# Editing a nanobody against a Paenibacillus WYL domain-containing protein

Target, a WYL domain-containing protein from Paenibacillus (possibly a single domain of it): MHLEHYIGREIEIIYEDRRGEITQRRIVVRSIRDGVLHATCMKAKAWRPFRLERILSWQPVKGRTA

Starting nanobody binder, numbered sequentially rather than by an antibody scheme: QVQLVETGGGLVQAGGSLRLSCVASGGTSSILGTGWFRQAPGKERDFVAGIILIRGTTYYQDSVKGRFTISRDNAKNTVYLQMNSLKPEDTAVYYCKADYLLSRGIIELLNVWGRGTLVTVSS

Computed backbone of the complex, before any changes:
Amino acid sequence: MHLEHYIGREIEIIYEDRRGEITQRRIVVRSIRDGVLHATCMKAKAWRPFRLERILSWQPVKGRTA
Amino acid sequence: QVQLVETGGGLVQAGGSLRLSCVASGGTSSILGTGWFRQAPGKERDFVAGIILIRGTTYYQDSVKGRFTISRDNAKNTVYLQMNSLKPEDTAVYYCKADYLLSRGIIELLNVWGRGTLVTVSS
């Protein structure tokens, strides 16, 4: 997994929340440390942590990074 | 495409037990999670229990904790709901839901529902 190569980049993640709901989210990776991905959620324009163990899948977002 | 079939519903007396089965077919290796939901007459469909298949992590609505157990048999592509100490309030149609990935150049999260199986708990 090369997630650390996407710092500053927009990705989509498939995430398992604490209630077991599976969602697809578009985020910009800000940092990764101590098992946590710190990101900006593009929809909310707000910072959010994501536990790496709960990221079920991810992919780069193709297209502009405006 | 993933398809789901529920079985195991029926009529049971309060205090009794039933085991529901959810059998998946078509693209089953792409399933990330499977859950059980229920809908009583005139009510909205509510979450009951779920399992994240790759991790084995389970989740339960508070009202069923200790009475219901979700489990899986990967060889049979089947997820079970063991329902013990049943109450009349558990009467509902039980639906199985799967969340899965479709990958055709772009990864997309999709879900599918079974047709449901009726559970009736008599007092």

All structures and outcomes described here were predicted by computation, and none was measured in an assay.

1. The complex bearing L32V and L109I was predicted to be far looser than that of the starting design, the first reference. No reliable binding pose emerged. In the reference, binder Leu32 in CDR1 lay against target Ile22 and Leu56, while Leu109 in CDR3 covered target Ile14, Ile22, Thr23 and Gln24 and made a backbone hydrogen bond to Gln24. Branching nearer the backbone may have spoiled either hydrophobic fit.

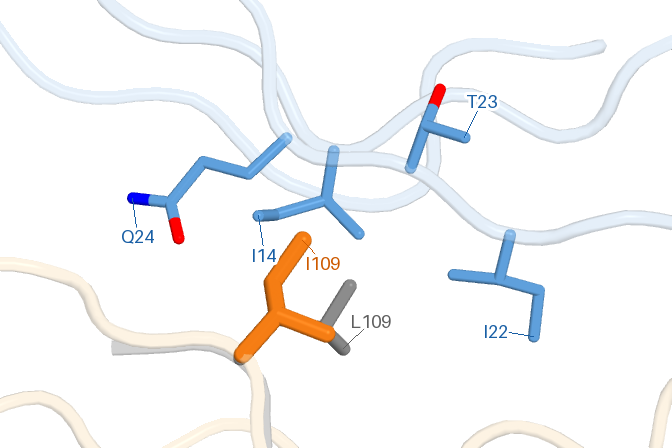
L109I, laid onto the reference pose beside target Ile14, Ile22, Thr23 and Gln24, with the old side chain gray, the new one orange and target residues blue. In every panel, a dashed line is a polar contact in that particular model; only those that persist from model to model count as bonds in the text.

2. The Y59F and I106Q edits seemed to hurt predicted binding severely, leaving the pose uncertain. Binder Tyr59 in CDR2 had hydrogen-bonded to target Glu16 and Arg54 and rested against Glu16, Arg19 and Gly20. Phenylalanine lacks the hydroxyl suited to that polar patch. This was the likelier cause, since Ile106 in CDR3 only grazed target Gln59, but neither edit was tested alone.

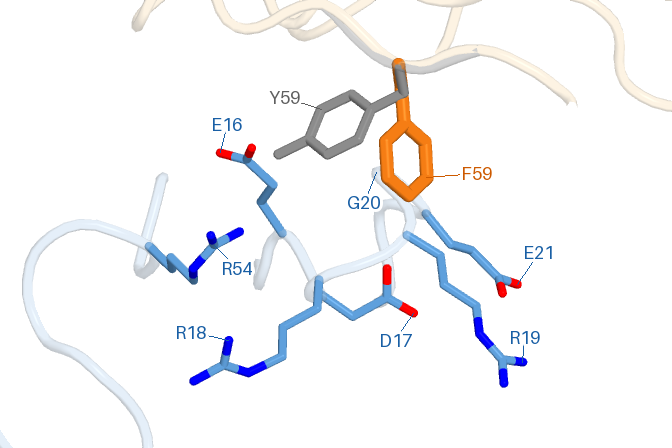
Y59F, laid onto the reference pose near target Glu16, Arg19, Gly20 and Arg54.

3. With I54V, Y59L, I106L and L109Y, the candidate likely ranked far below the reference and could not be placed reliably. Binder Ile54 in CDR2 and Ile106 had merely brushed the target. The other edits removed the ring and hydroxyl at position 59 and introduced a bulky ring beside target Ile14 and Ile22, either of which might have been disruptive.

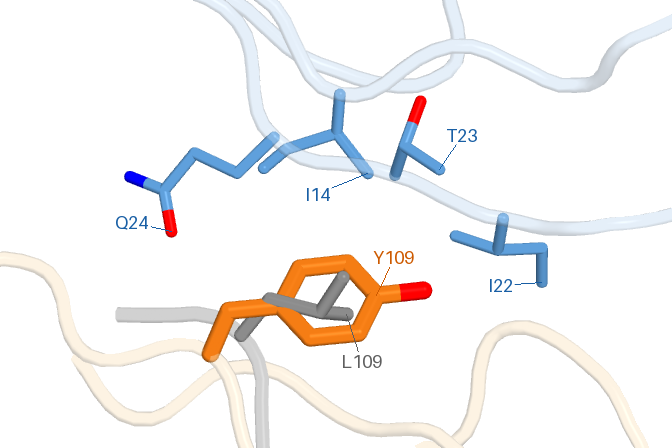
L109Y, laid onto the reference pose beside target Ile14, Ile22, Thr23 and Gln24.

4. The I52L candidate was predicted to bind the target far worse, with no dependable pose. Binder Ile52 in CDR2 had nestled against target Glu16, Ile22 and Leu56. Leucine has the same size and similar hydrophobicity, so this single edit suggested that side-chain shape mattered here.

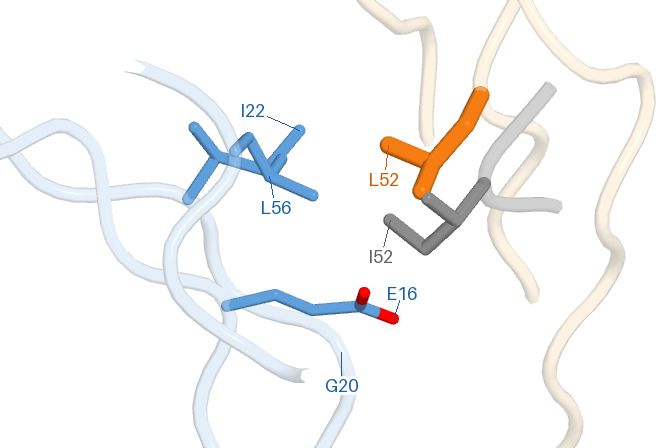
I52L beside target Glu16, Gly20, Ile22 and Leu56.

5. For I52R, R55K, Y59R and L109G, the prediction flagged a large affinity loss and an unresolved pose. Binder Arg55 in CDR2 had formed a salt bridge with target Glu16 and a hydrogen bond to the Glu53 backbone. Lysine kept the charge but offered different bonding geometry. The new arginines also added positive charge near target Arg19 and Arg54, and glycine removed the Leu109 side chain, so there were several plausible causes.

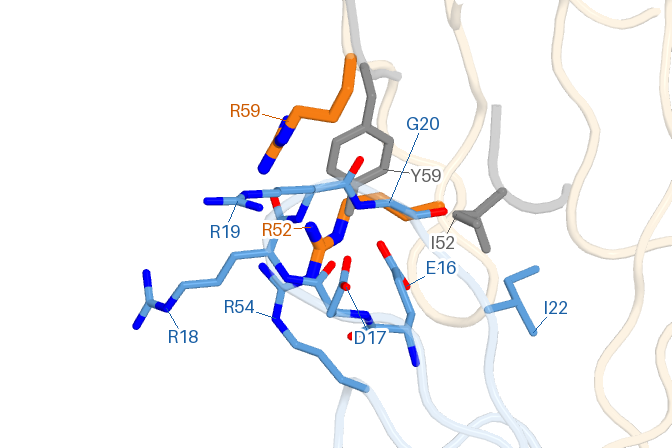
Y59R and I52R, laid onto the reference pose near target Glu16, Arg19, Ile22 and Arg54.

6. The complex bearing G33S, L102P, G105T and I107P was likely far looser, and its arrangement was uncertain. Binder Gly33 in CDR1 had skimmed target Ile22, while Leu102 and Gly105 in CDR3 made no lasting contact. Ile107, also in CDR3, had formed backbone hydrogen bonds with target Gln24 and Gln59. Proline restricts the backbone and has no amide hydrogen, so it may have disturbed that pairing.

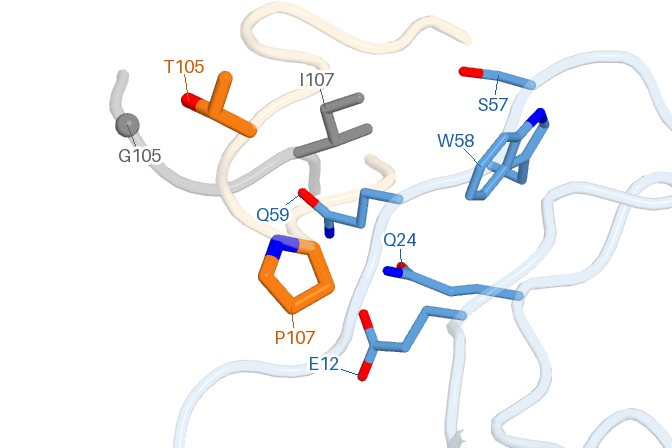
I107P and G105T, laid onto the reference pose near target Gln24, Ser57, Trp58 and Gln59.

7. The L101A and I107S edits seemed to weaken predicted binding greatly, and no trustworthy pose was found. Binder Leu101 in CDR3 had leaned on target Ile14, and Ile107 on target Gln59. Shortening both side chains probably left too little nonpolar surface to hold the loop against the target.

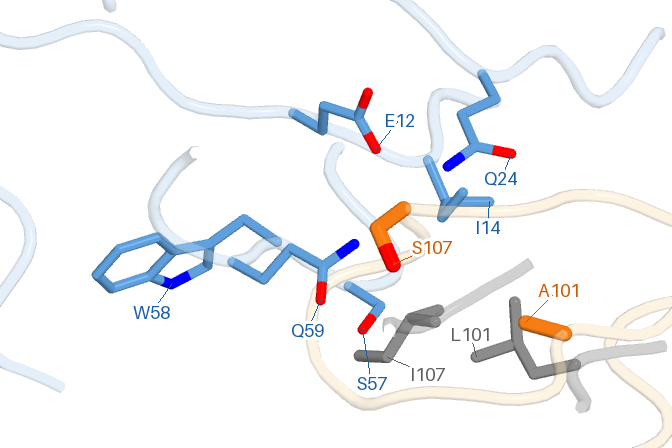
I107S and L101A, laid onto the reference pose near target Ile14, Gln24 and Gln59.

8. With D99Y, the candidate likely ranked above the reference as a binder. Position 99 in CDR3 contacted target Ile22 both before and after, but an aromatic ring presumably suited that hydrophobic neighbor better than a carboxylate did. Elsewhere, binder Thr57 in CDR2 gained a hydrogen bond to target Glu16, Arg55 settled against target Glu53, and Ile107 reached target Ile14. This candidate became the reference.

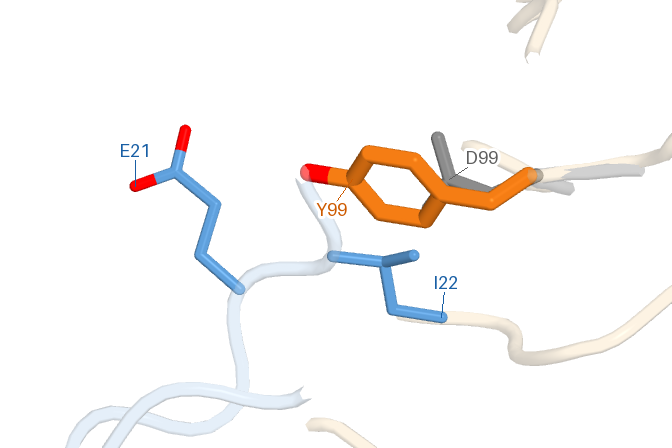
D99Y beside target Glu21 and Ile22.

9. The candidate carrying T57H, Y99F, I107L and L109F was expected to bind far worse and had no well-defined pose. It replaced the binder threonine bonded to target Glu16, removed the Tyr99 hydroxyl, and reshaped two side chains touching target Ile14. The loss could not be assigned to any one edit.

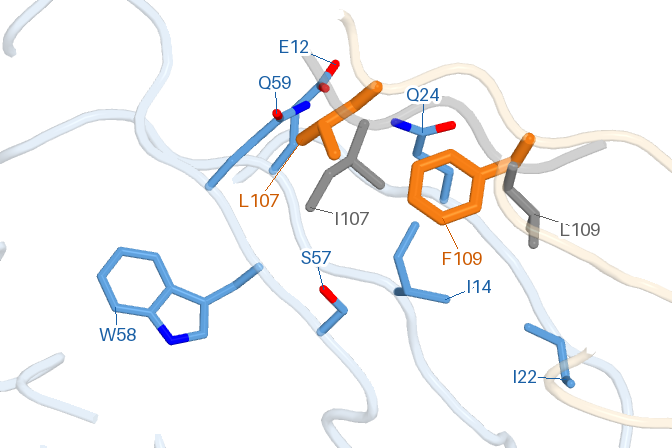
L109F and I107L, laid onto the reference pose near target Ile14, Ile22, Gln24 and Gln59.

10. The prediction for L32F, G33F, I54D and Y99Q pointed to a large affinity loss, with the binder's position left in doubt. Two new rings in CDR1 may have crowded target Ile22. Meanwhile, a charge appeared near target Leu56 and a polar amide replaced the Tyr99 ring, both plausibly poor matches for hydrophobic neighbors.

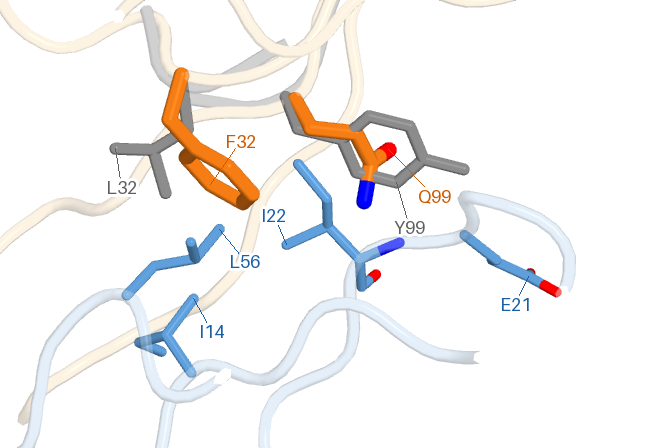
Y99Q and L32F, laid onto the reference pose near target Ile14, Glu21, Ile22 and Leu56.

11. The complex bearing I54T and I107L was likely tighter than the reference. Binder Thr54, like the isoleucine, only brushed target Leu56. Leu107 kept contact with target Ile14 and Gln59 and spread to Glu12, Ser57 and Trp58, retaining the backbone bond to Gln24 but not to Gln59. Framework Phe47 reached target Arg19, Ile52 reached Gly20 and Tyr99 reached Glu21, while Tyr59 lost its bond to target Arg54. Broader packing at 107 was a plausible, though not isolated, cause. Both edits entered the reference.

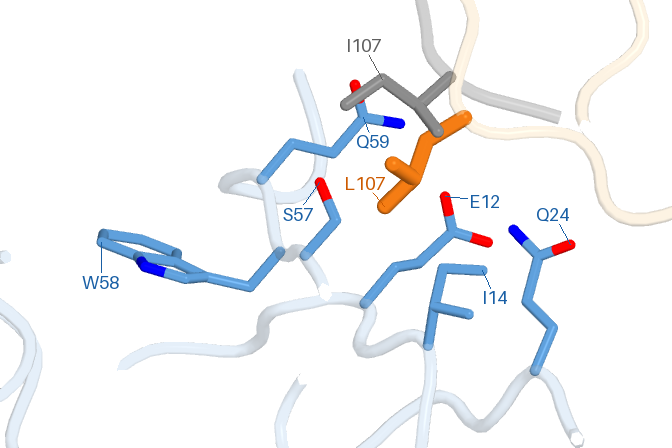
I107L among target Glu12, Ile14, Gln24, Ser57, Trp58 and Gln59.

12. The Y99S and E108I edits seemed to hurt predicted binding. Binder Ser99 still touched target Ile22 but no longer Glu21, while position 108 in CDR3 only grazed target Gln24 with either side chain. The Phe47 contact with target Arg19 and the Ile52 contact with Gly20 disappeared. Hydrogen bonds from Tyr59 to target Arg54 and from the Gly105 backbone to target Gln59 formed, but apparently did not compensate. Removal of the ring was the likelier cause.

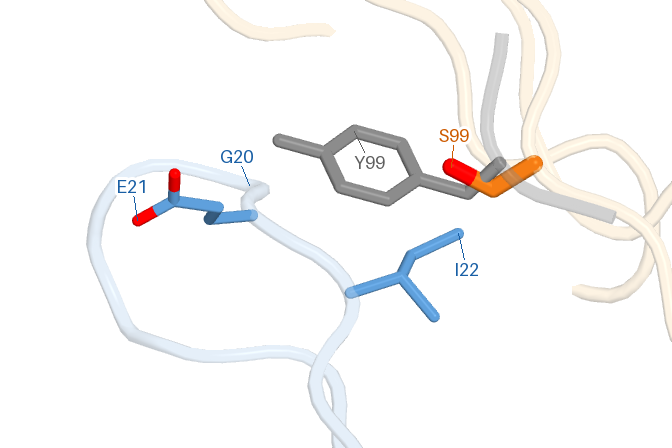
Y99S beside target Gly20, Glu21 and Ile22.

13. With L102D, the candidate likely ranked below the reference. Neither side chain contacted the target consistently, so direct contacts did not explain the result. Binder Phe47, Ile52 and Tyr99 lost their respective contacts with target Arg19, Gly20 and Glu21, while hydrogen bonds returned between Tyr59 and target Arg54 and between the Leu107 backbone and target Gln59. The new charge may have shifted CDR3 and, with it, the binder's seating.

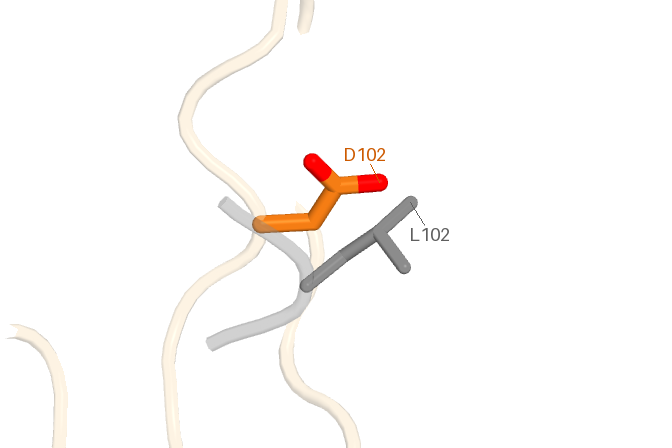
L102D, with no target residue close enough to be drawn.

14. The candidate with T34I, T54K, Y99D and R104T was predicted to bind far worse, without a credible pose. Binder Thr34 in CDR1 and Arg104 in CDR3 had made no persistent contact, and Thr54 very little. Restoring aspartate at 99 gave up the ring and placed a negative charge near target Glu21, which probably contributed, although the other edits may have mattered too.

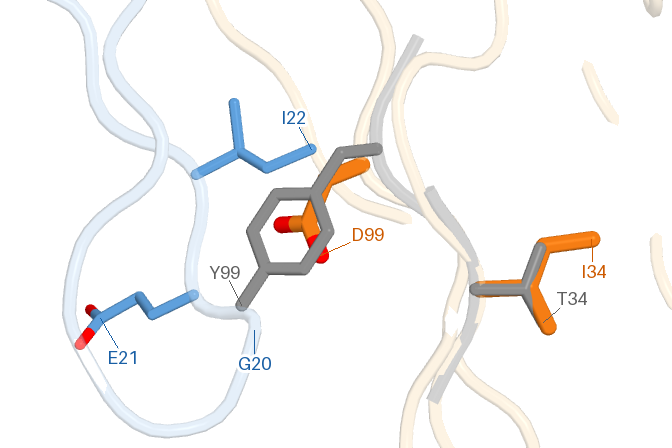
Y99D and T34I, laid onto the reference pose near target Gly20, Glu21 and Ile22.

15. For R55Q, Y59G, L101I and L109G, the prediction signaled a steep drop in affinity and gave no settled pose. Glutamine could not preserve the salt bridge to target Glu16, and glycine at 59 removed another partner of that residue. The remaining edits reshaped or deleted side chains covering target Ile14. Both the polar and the hydrophobic parts of the interface were therefore probably weakened.

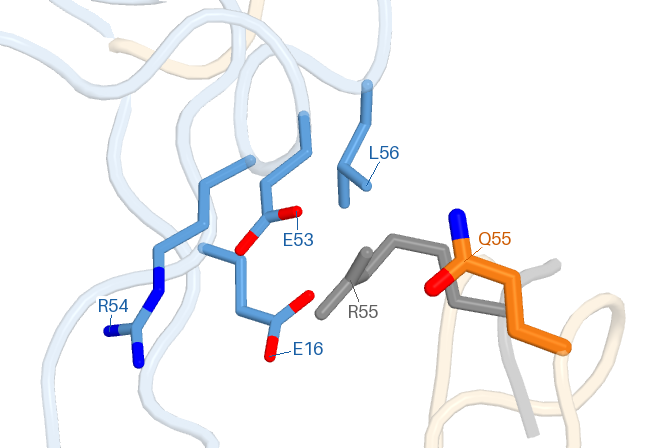
R55Q, laid onto the reference pose near target Glu16, Glu53, Arg54 and Leu56.

16. The complex bearing G105T was likely no different in strength from the reference. Binder Gly105 had made no regular contact, and threonine only just reached target Gln59. This peripheral position appeared to accept a small side chain without benefit, and the reference was kept.

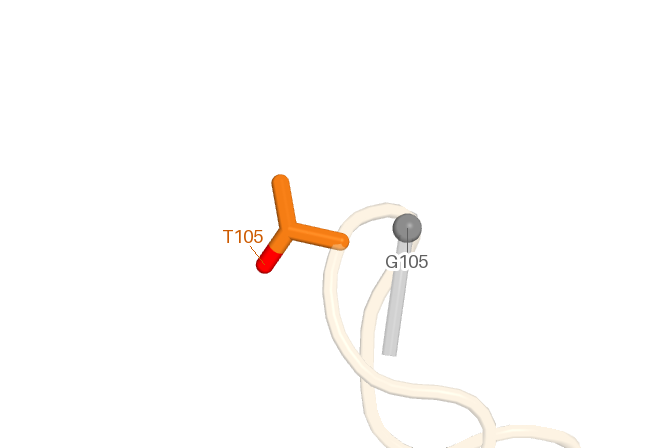
G105T, with no target residue close enough to be drawn.

17. The I52V and L101R edits seemed to hurt predicted binding greatly. The shorter binder Val52 retained target Glu16 and Leu56 but lost Gly20 and Ile22. Arg101 still lay against target Ile14, which Leu32 now also touched, but brought a charge to a hydrophobic site. Either edit could have been responsible, and the contacts lost by valine supported the idea that isoleucine fitted position 52 closely.

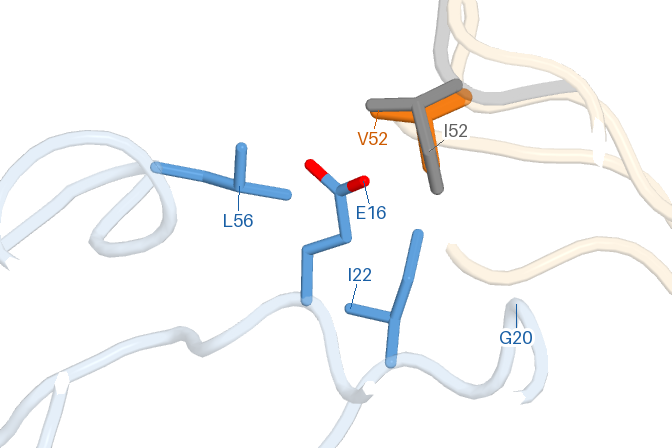
I52V beside target Glu16, Gly20, Ile22 and Leu56.

18. With L102P, G105T, L107F and E108I, the candidate likely ranked above the reference. Binder Phe107 kept leucine's contacts with target Glu12, Ile14, Ser57, Trp58 and Gln59, and its backbone bond to Gln24. Pro102 stayed clear of the target, Thr105 and Ile108 merely grazed it, and Leu32 lost contact with target Ile22. These contacts did not explain the gain, although the ring may have filled its site better or proline may have stiffened the loop. All four edits passed into the reference.

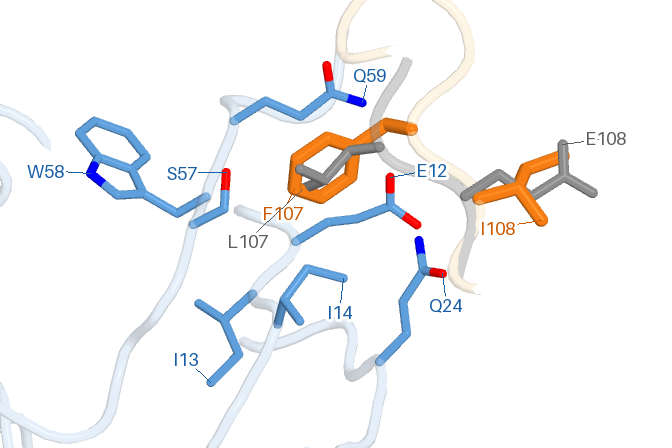
L107F and E108I near target Glu12, Ile14, Gln24, Ser57, Trp58 and Gln59.

19. The candidate with T57N, Y59N, R104Y and L109F was predicted to bind far worse. Both binder asparagines hydrogen-bonded to target Glu16, but Asn59 rested only against Gly20, giving up tyrosine's packing with Glu16 and Arg19. Tyr104 lost the hydrogen bond that Arg104 made to target Ser57 in this reference, and Phe109 kept its neighbors but lost the backbone bond to target Gln24. Arg55 also lost its salt bridge to target Glu16, and Ile52 its contact with Gly20. Preserving some bonds to Glu16 was apparently not enough.

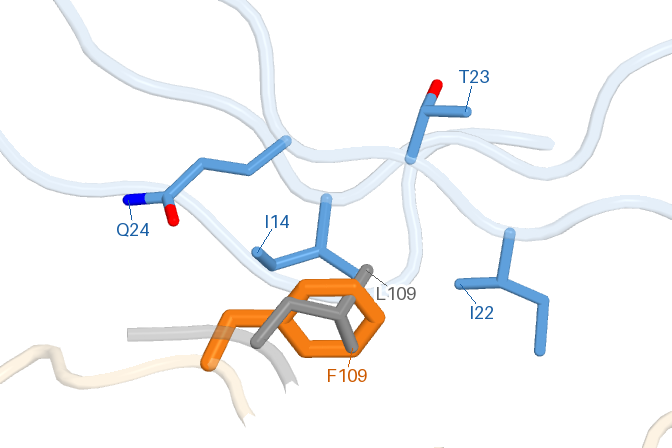
L109F beside target Ile14, Ile22, Thr23 and Gln24.

The best design was candidate 18, which was predicted to bind far better than the start and had a confidently modelled interface. It carried I54T, D99Y, L102P, G105T, I107F and E108I.

Final nanobody: QVQLVETGGGLVQAGGSLRLSCVASGGTSSILGTGWFRQAPGKERDFVAGIILTRGTTYYQDSVKGRFTISRDNAKNTVYLQMNSLKPEDTAVYYCKAYYLPSRTIFILLNVWGRGTLVTVSS

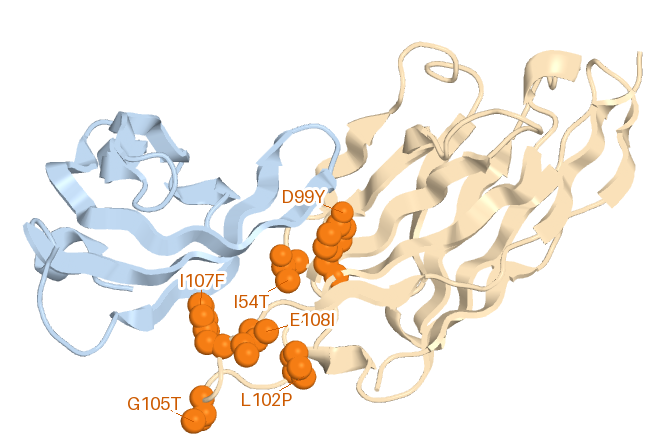
The final complex, with the target pale blue, the binder pale orange and the side chains that differ from the start shown as orange spheres.

The predictions favored hydrophobic cover over target Ile14, Ile22 and Leu56, supplied by binder Ile52, Leu101 and Leu109, with tyrosine at 99 against target Glu21 and Ile22. Position 107 did best with a large nonpolar side chain, leucine or phenylalanine, reaching across target Glu12, Ile14 and Ser57 to Gln59. They also favored keeping the backbone bonds from binder 107 and 109 to target Gln24. Around target Glu16, the preferred partners were Arg55 for the salt bridge and Thr57 and Tyr59 for hydrogen bonds, with Tyr59 and Phe47 resting against target Arg19.

The predictions argued against leucine at binder position 52 and aspartate at 99 or 102, each supported by a single-edit comparison. Every candidate that altered Arg55, Tyr59, Leu101 or Leu109 also fared far worse, as did those with proline or serine at 107, but those edits always came in combination, so their individual costs remained uncertain.